The target is a bacterial 2,4-dihydroxyhept-2-ene-1,7-dioic acid aldolase.

Target sequence: MADLRGARPMQTEATVATQHGALYIKKLCRHFGHKVPVQRADNKARIEFPFGDCRIVVDDNHVHFTMTVAAPDDLSRAEQVVADHFVRMATHDQPQVVWNRSRS

Starting nanobody, numbered sequentially: DVQLQESGGGLVQAGGSLRLSCAASGSTSNIDMMGWWRQAPGKEREFVARILSSGSTRLADSVKGRFTISIDSAENTLALQMNRLKPEDTAVYYCFAVDFDIYWGQGTQVTVSS

Predicted structure:
Amino acid sequence: MADLRGARPMQTEATVATQHGALYIKKLCRHFGHKVPVQRADNKARIEFPFGDCRIVVDDNHVHFTMTVAAPDDLSRAEQVVADHFVRMATHDQPQVVWNRSRS
Amino acid sequence: DVQLQESGGGLVQAGGSLRLSCAASGSTSNIDMMGWWRQAPGKEREFVARILSSGSTRLADSVKGRFTISIDSAENTLALQMNRLKPEDTAVYYCFAVDFDIYWGQGTQVTVSS
Repeated sequence: MADLRGARPMQTEATVATQHGALYIKKLCRHFGHKVPVQRADNKARIEFPFGDCRIVVDDNHVHFTMTVAAPDDLSRAEQVVADHFVRMATHDQPQVVWNRSRS
Repeated sequence: DVQLQESGGGLVQAGGSLRLSCAASGSTSNIDMMGWWRQAPGKEREFVARILSSGSTRLADSVKGRFTISIDSAENTLALQMNRLKPEDTAVYYCFAVDFDIYWGQGTQVTVSS
């Protein structure tokens, strides 16, 4: 059977309801900026993890995460690292992070 | 906290081999991923390889077939076997580990002369 053998990039996203998104992303970027490359401008951020790329957009009532990982078995770890840190920084409203996986 | 210490770097002629090691100590029971990144002079950091606690590995395309990553779980020691080295492999190699957070070693220099 001829088949595509290479792992396609896996994508996961989460939309988190919060009015404190700008604060939380500032704290998240500061934390990871000591460890990995981080770009932050206006209401957008990008964090370049060893396991993948995390793109963040903040609006008035939400934080939108989009992560792309190179291999499917990195996906759960990527979700855990980002969500656990975000929740620890989200001290005002304790928002929940629910990931939705998709193919890119 | 997790502490990482690399060893095994050095000078080698093109076509030669080196084996890097990275010893993990401290609170190591929750480490799920270990691996290597490298940075050559004047270049951005690049991924080299990683191994998961499941044993699953991933290597960068530029090193596939030449490098092998492994871990001795009894000693929490990561190894990178580097064969058929090229001058383009010259870089500082950084060990990393991931549990709740991300930890880096201090780096070890690999220099491949032509």

Every structure and binding change here is a computational prediction, not something seen in an experiment.

## Round 1: D101N

Does D101N disrupt the nanobody's association with the target? Yes, the predicted loss is large. D101, in CDR3, forms a salt bridge with target K35, hydrogen-bonds to H31 and rests against H85. Asparagine has a similar shape but no charge, and the variant cannot be placed reliably, suggesting that the charge matters.

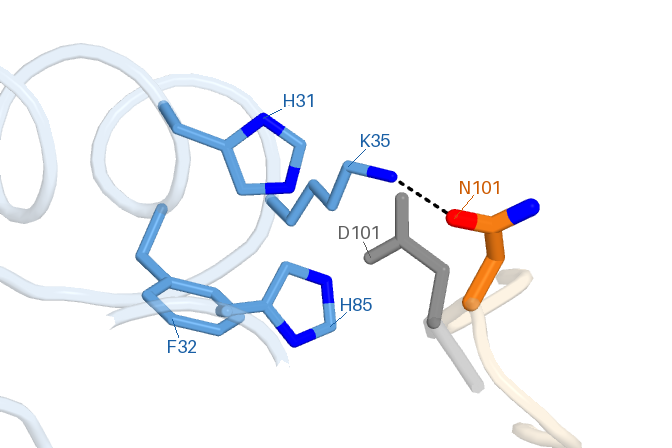
D101N near target H31, K35 and H85, with the old side chain gray, the new one orange and target residues blue. These views use one predicted model apiece and draw its polar contacts as dashes; some don't hold up in repeat predictions, and the text doesn't count them.

## Round 2: D32E + R50G + S53E

Would D32E + R50G + S53E hurt the binder's grip? Yes, predicted binding weakens sharply. In the parent, CDR1's D32 pairs with target R77, CDR2's R50 pairs with target D74, and S53 has no lasting contact. The variant finds no convincing pose, and this round cannot separate the mutations' effects.

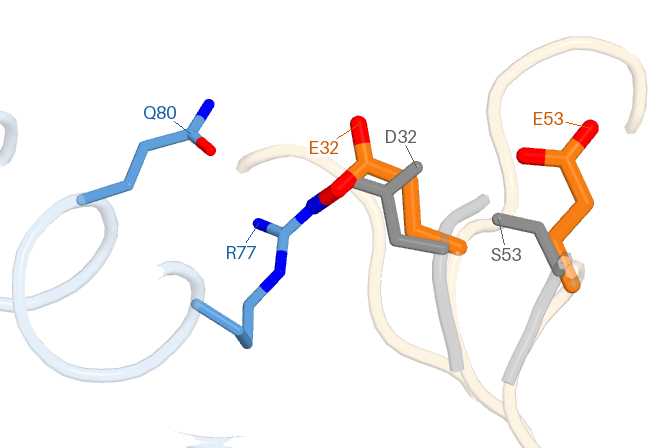
D32E and S53E with target R77 and Q80.

## Round 3: R50L + L52Y + D101E

Is binding lost with R50L + L52Y + D101E? Yes, it declines in the model, and the pose becomes uncertain. Leucine cannot pair with target D74, tyrosine adds bulk where L52 met target D73, and glutamate lengthens the acid facing target K35. Any of these could contribute.

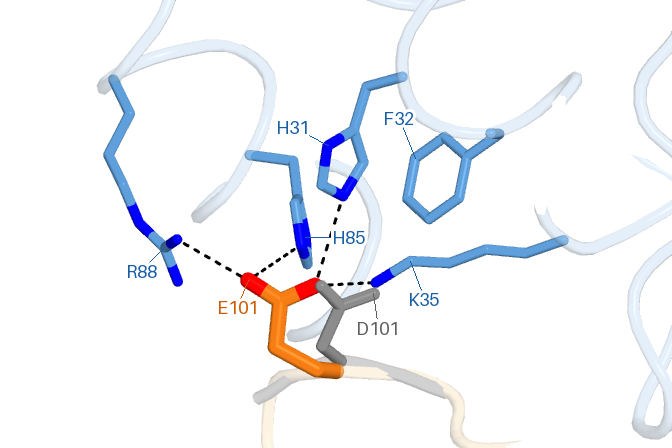
D101E with target H31, K35 and H85.

## Round 4: R50G

Should we worry that R50G might wreck binding? Yes, it is predicted to be far worse, with no dependable pose. Glycine removes the side chain that reaches target D74. This mutation alone could account for round 2.

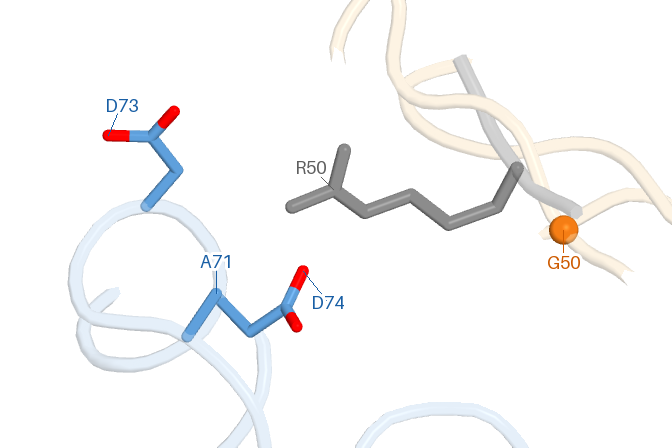
R50G with target A71, D73 and D74.

## Round 5: D101I

If the parent acquires D101I, which way would binding move? Steeply downward, the model says, and it settles on no pose. Isoleucine offers neither a charge for target K35 nor a hydrogen bond for H31. Alongside asparagine's result, this points to a need for an acid.

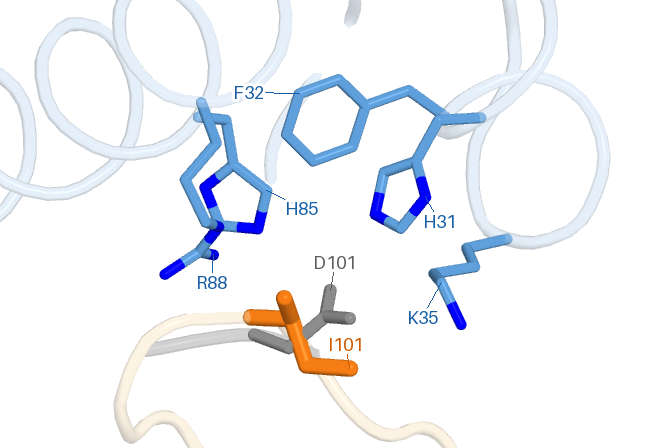
D101I with target H31, K35 and H85.

## Round 6: D32T

Does D32T disrupt association? No, predicted binding is about the same, and the parent stays. Threonine gives up the salt bridge to target R77 but still lies against that arginine and hydrogen-bonds to it. A neutral polar partner seems sufficient here.

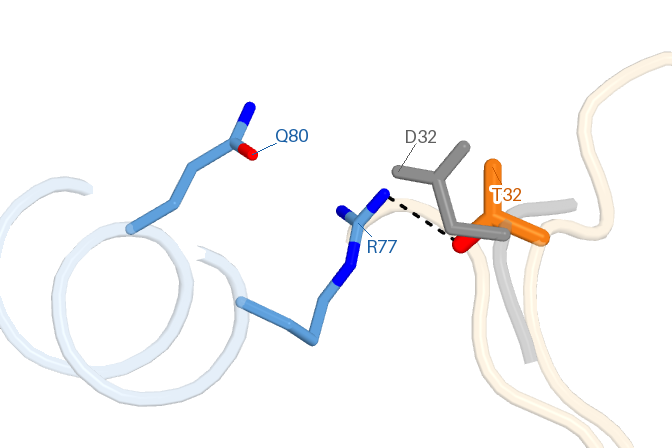
D32T with target R77 and Q80.

## Round 7: R50V

Would R50V hurt the nanobody's hold? Yes, the model expects weaker binding and leaves the pose unresolved. Short, nonpolar valine cannot replace the salt bridge to target D74. The drop is smaller than with glycine, though no contacts are available to explain why.

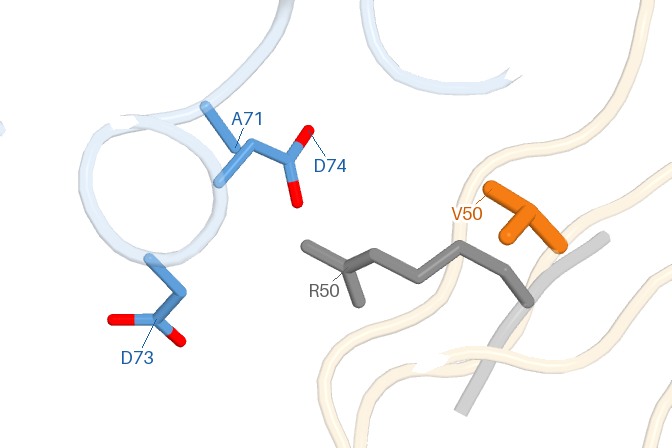
R50V with target A71, D73 and D74.

## Round 8: D32E + L52H + F100Y

Is binding lost with D32E + L52H + F100Y? No, a gain is predicted, and this becomes the parent. E32 keeps the salt bridge to target R77. H52 stays against target D73 and adds a hydrogen bond to its backbone. In CDR3, F100 only grazed target V81, D84 and H85, whereas Y100 lies against R77 and Q80.

Elsewhere, binder S54 gains a hydrogen bond to target D73, while binder V98 leaves R77. A better fit along this polar helix may explain the gain, but no single mutation can claim it.

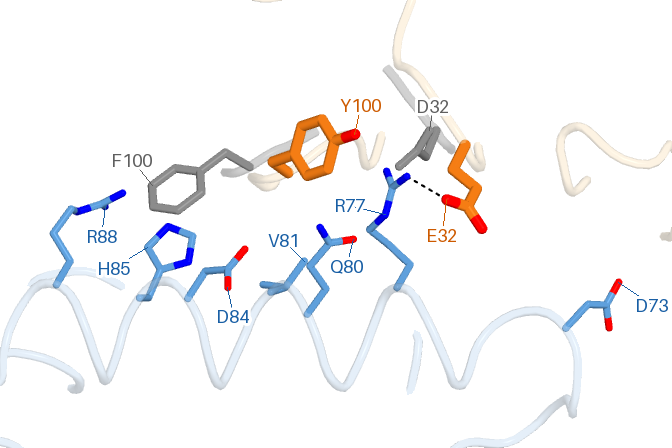
F100Y and D32E with target residues including D73, R77 and Q80.

## Round 9: M33S + M34R

Is M33S + M34R cause for concern? No, it should greatly enhance predicted binding, and both mutations carry forward. In CDR1, M33 touched target F51 and D74, while the smaller serine just brushes D74. Position 34 has no steady target contact before or after. Framework W37 now reaches target F49, but binder E32 sits near the like-charged target D74. These contacts don't explain so large a gain.

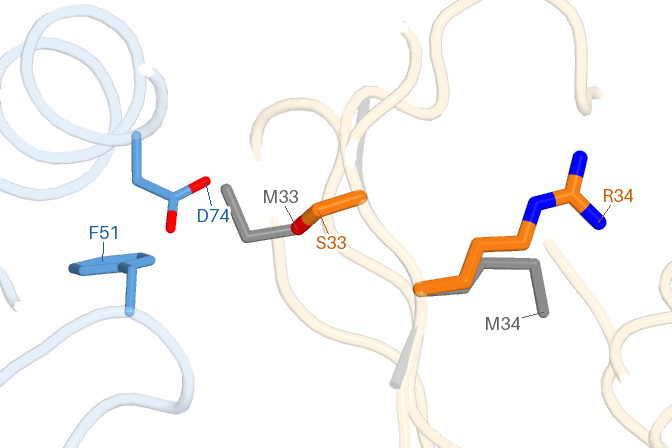
M33S and M34R with target F51 and D74.

## Round 10: S54T + Y100N

Where would binding go if the parent took on S54T + Y100N? Downward, according to the prediction. In CDR2, T54 preserves serine's hydrogen bond to target D73. N100 trades the ring's contact with target R77 and Q80 for a hydrogen bond to D84, and binder N30 loses its backbone hydrogen bond with R77. Losing the ring is a plausible cause, though it isn't isolated here.

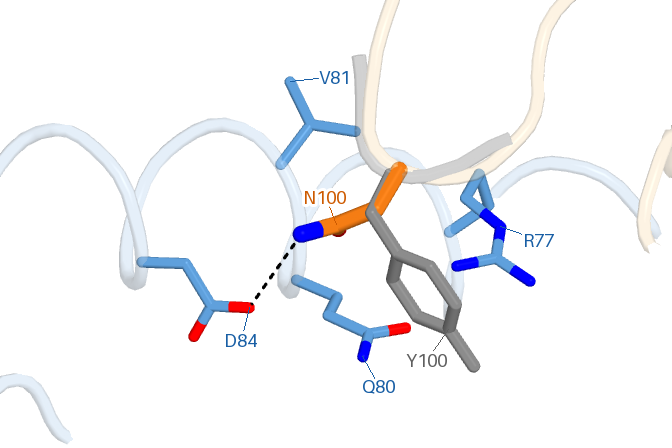
Y100N with target R77, Q80 and D84.

## Round 11: D99Y

Does D99Y disrupt the interaction? Yes, modelled association weakens. CDR3's D99 shares a backbone hydrogen bond with target R77, and tyrosine simply leans on that arginine. Binder V98 regains contact with R77, but N30 and Y100 lose theirs. The bulky ring seems to unsettle the arrangement around the arginine.

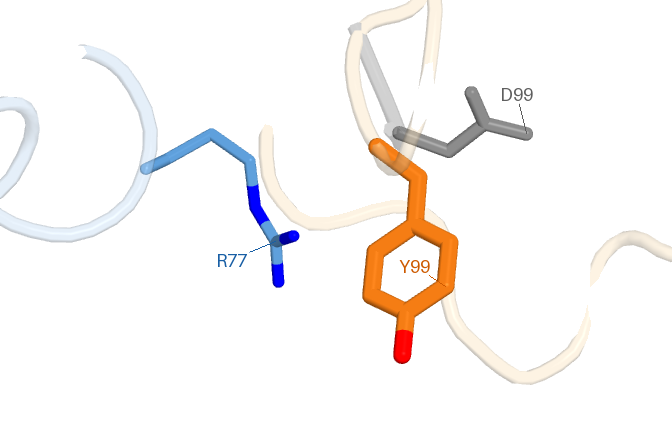
D99Y with target R77.

## Round 12: R50H

Would R50H loosen the binder's grip? Yes, severely in the prediction, with no trustworthy pose. In this parent, R50 forms salt bridges with target D73 and D74. Histidine is shorter and mostly uncharged at neutral pH, so it probably cannot stand in.

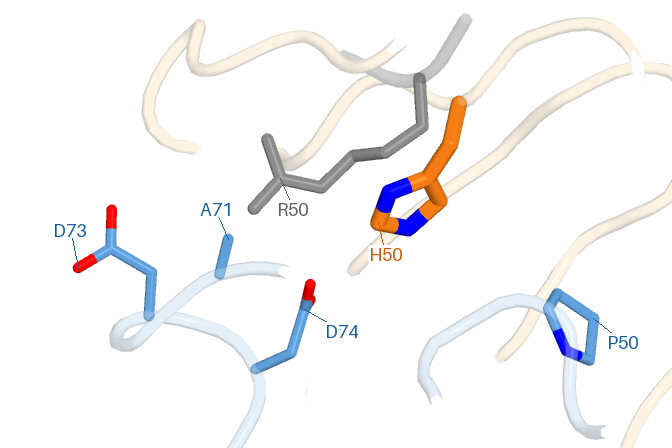
R50H with target P50, D73 and D74.

## Round 13: S56R

Is binding lost with S56R? No, computed binding improves, giving a new parent. CDR2's S56 hydrogen-bonded to target D73, while arginine forms salt bridges with D73 and D74 and rests on A71. Binder R50 releases D73, keeps D74 and settles against target P50 and F51, as binder W37 leaves target F49 and P50. Extra positive charge appears to suit this acidic patch.

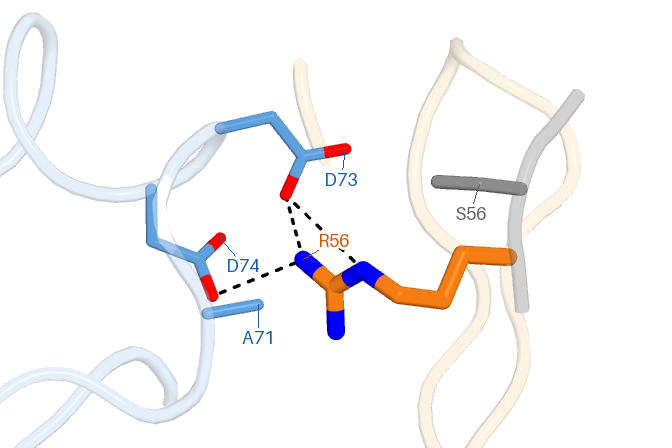
S56R with target A71, D73 and D74.

## Round 14: R50N + R58Y

Should R50N + R58Y worry us? Yes, binding is predicted to worsen greatly, and the pose is unclear. Asparagine lacks the charge and reach that R50 brings to target D74, P50 and F51. CDR2's R58 only skimmed target A70, so position 50 is the likelier cause.

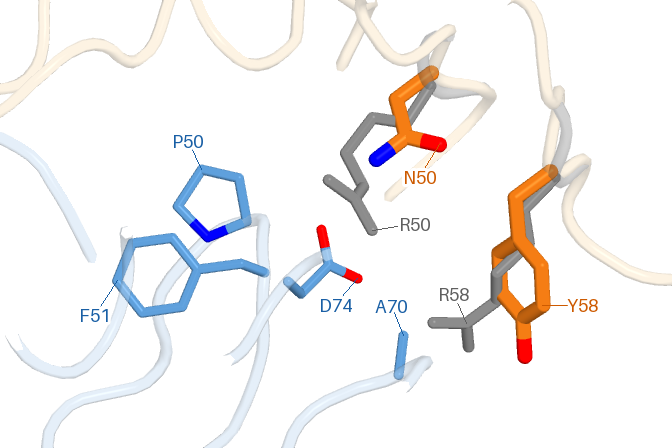
R50N and R58Y, laid onto the parent's pose, with target P50, F51, A70 and D74.

## Round 15: R50G + R56T + R58T

Suppose the parent acquires R50G + R56T + R58T: which way does binding move? Far downward in the model, with no credible placement. The arginines facing target D73 and D74 are gone, as is the one near A70. R50G was already damaging alone, so the threonines' share is unknown.

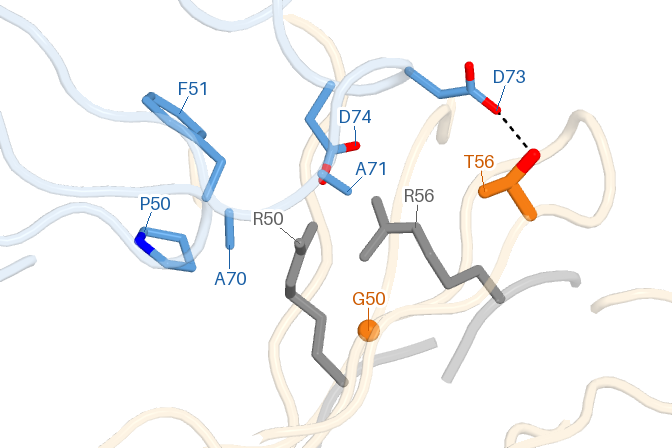
R56T and R50G with target F51, A71, D73 and D74.

## Round 16: E32I + R50G + Y100F

Does E32I + R50G + Y100F disrupt association? Yes, predicted binding falls heavily, and no firm pose emerges. Isoleucine removes the charge paired with target R77, phenylalanine drops the hydroxyl from the ring beside R77 and Q80, and glycine forfeits the bridge to D74. Again, R50G obscures the other mutations' effects.

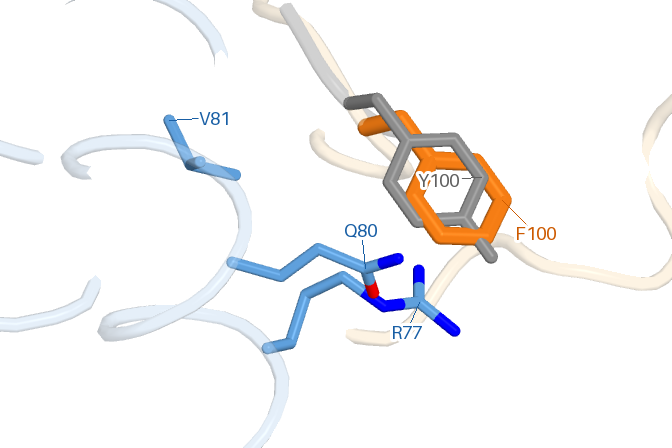
Y100F with target R77, Q80 and V81.

## Round 17: H52M

Would H52M hurt the nanobody's grip? Yes, the expected loss is large, and the pose becomes doubtful. Methionine cannot reproduce histidine's hydrogen bond to the backbone of target D73. The starting design managed with leucine here, so side-chain shape or the intervening mutations may also matter.

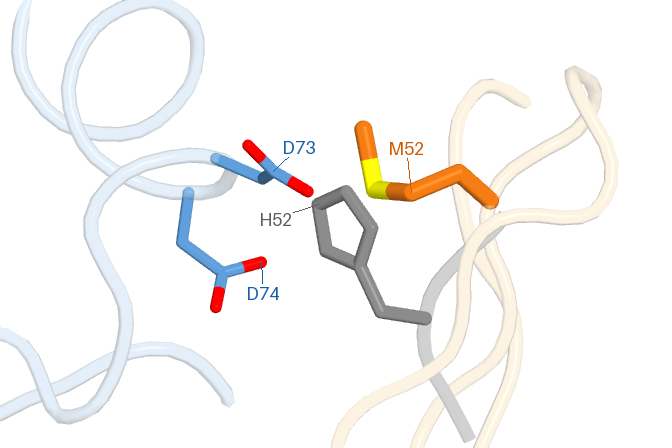
H52M with target D73 and D74.

## Round 18: Y100D

Is binding lost with Y100D? Yes, it declines steeply in the prediction. Tyrosine lay against target R77 and Q80, while aspartate makes only glancing contact with R77, V81 and H85. Together with round 10, this suggests that the ring's broad surface serves better than a small polar group.

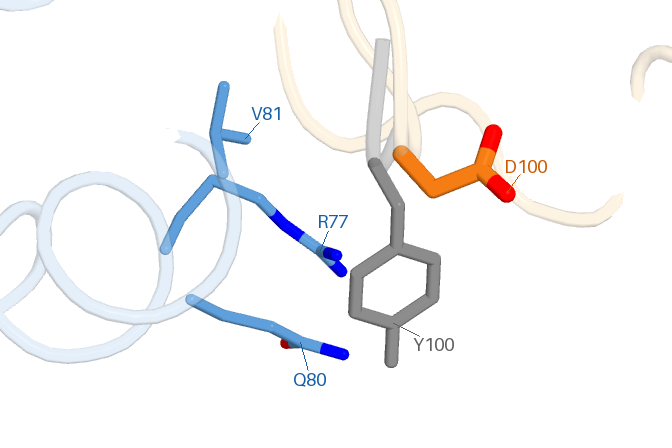
Y100D with target R77, Q80 and V81.

## What this target wants

The best design comes from round 13 and carries D32E + M33S + M34R + L52H + S56R + F100Y. It has a confidently modelled interface and is predicted to bind far better than the start.

Final sequence: DVQLQESGGGLVQAGGSLRLSCAASGSTSNIESRGWWRQAPGKEREFVARIHSSGRTRLADSVKGRFTISIDSAENTLALQMNRLKPEDTAVYYCFAVDYDIYWGQGTQVTVSS

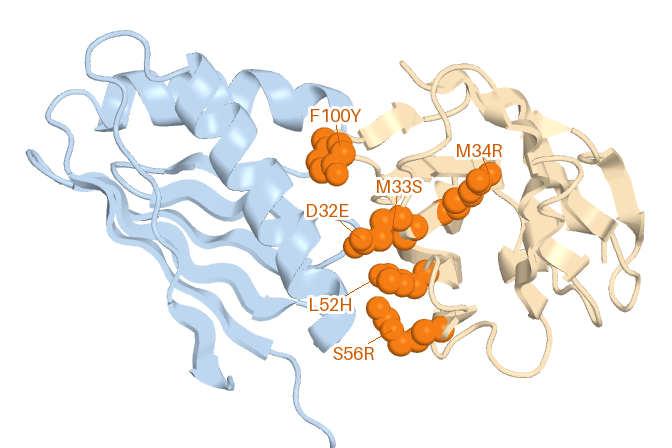
The final complex, with the target pale blue, the binder pale orange and side chains that differ from the start as orange spheres.

The predictions favor positive charge facing target D73 and D74. Binder R50 is central, since every variant replacing it fares worse. R56 adds salt bridges, and H52 and S54 supply hydrogen bonds. Across the interface, they favor aspartate at binder position 101, facing target K35 and H31.

Around target R77, they favor tyrosine at binder position 100, aspartate at 99 and an acidic or polar residue at 32. Binder F96, V98 and I102 cover the nonpolar patch of target F32, F49, P50 and F51, although these binder positions go untested. S33 and R34 are best kept as a pair, even though their benefit is unexplained.

The mutations to avoid are those that replace R50, neutralize D101, put methionine at 52, add a bulky ring at 99 or shrink Y100 to a small polar side chain.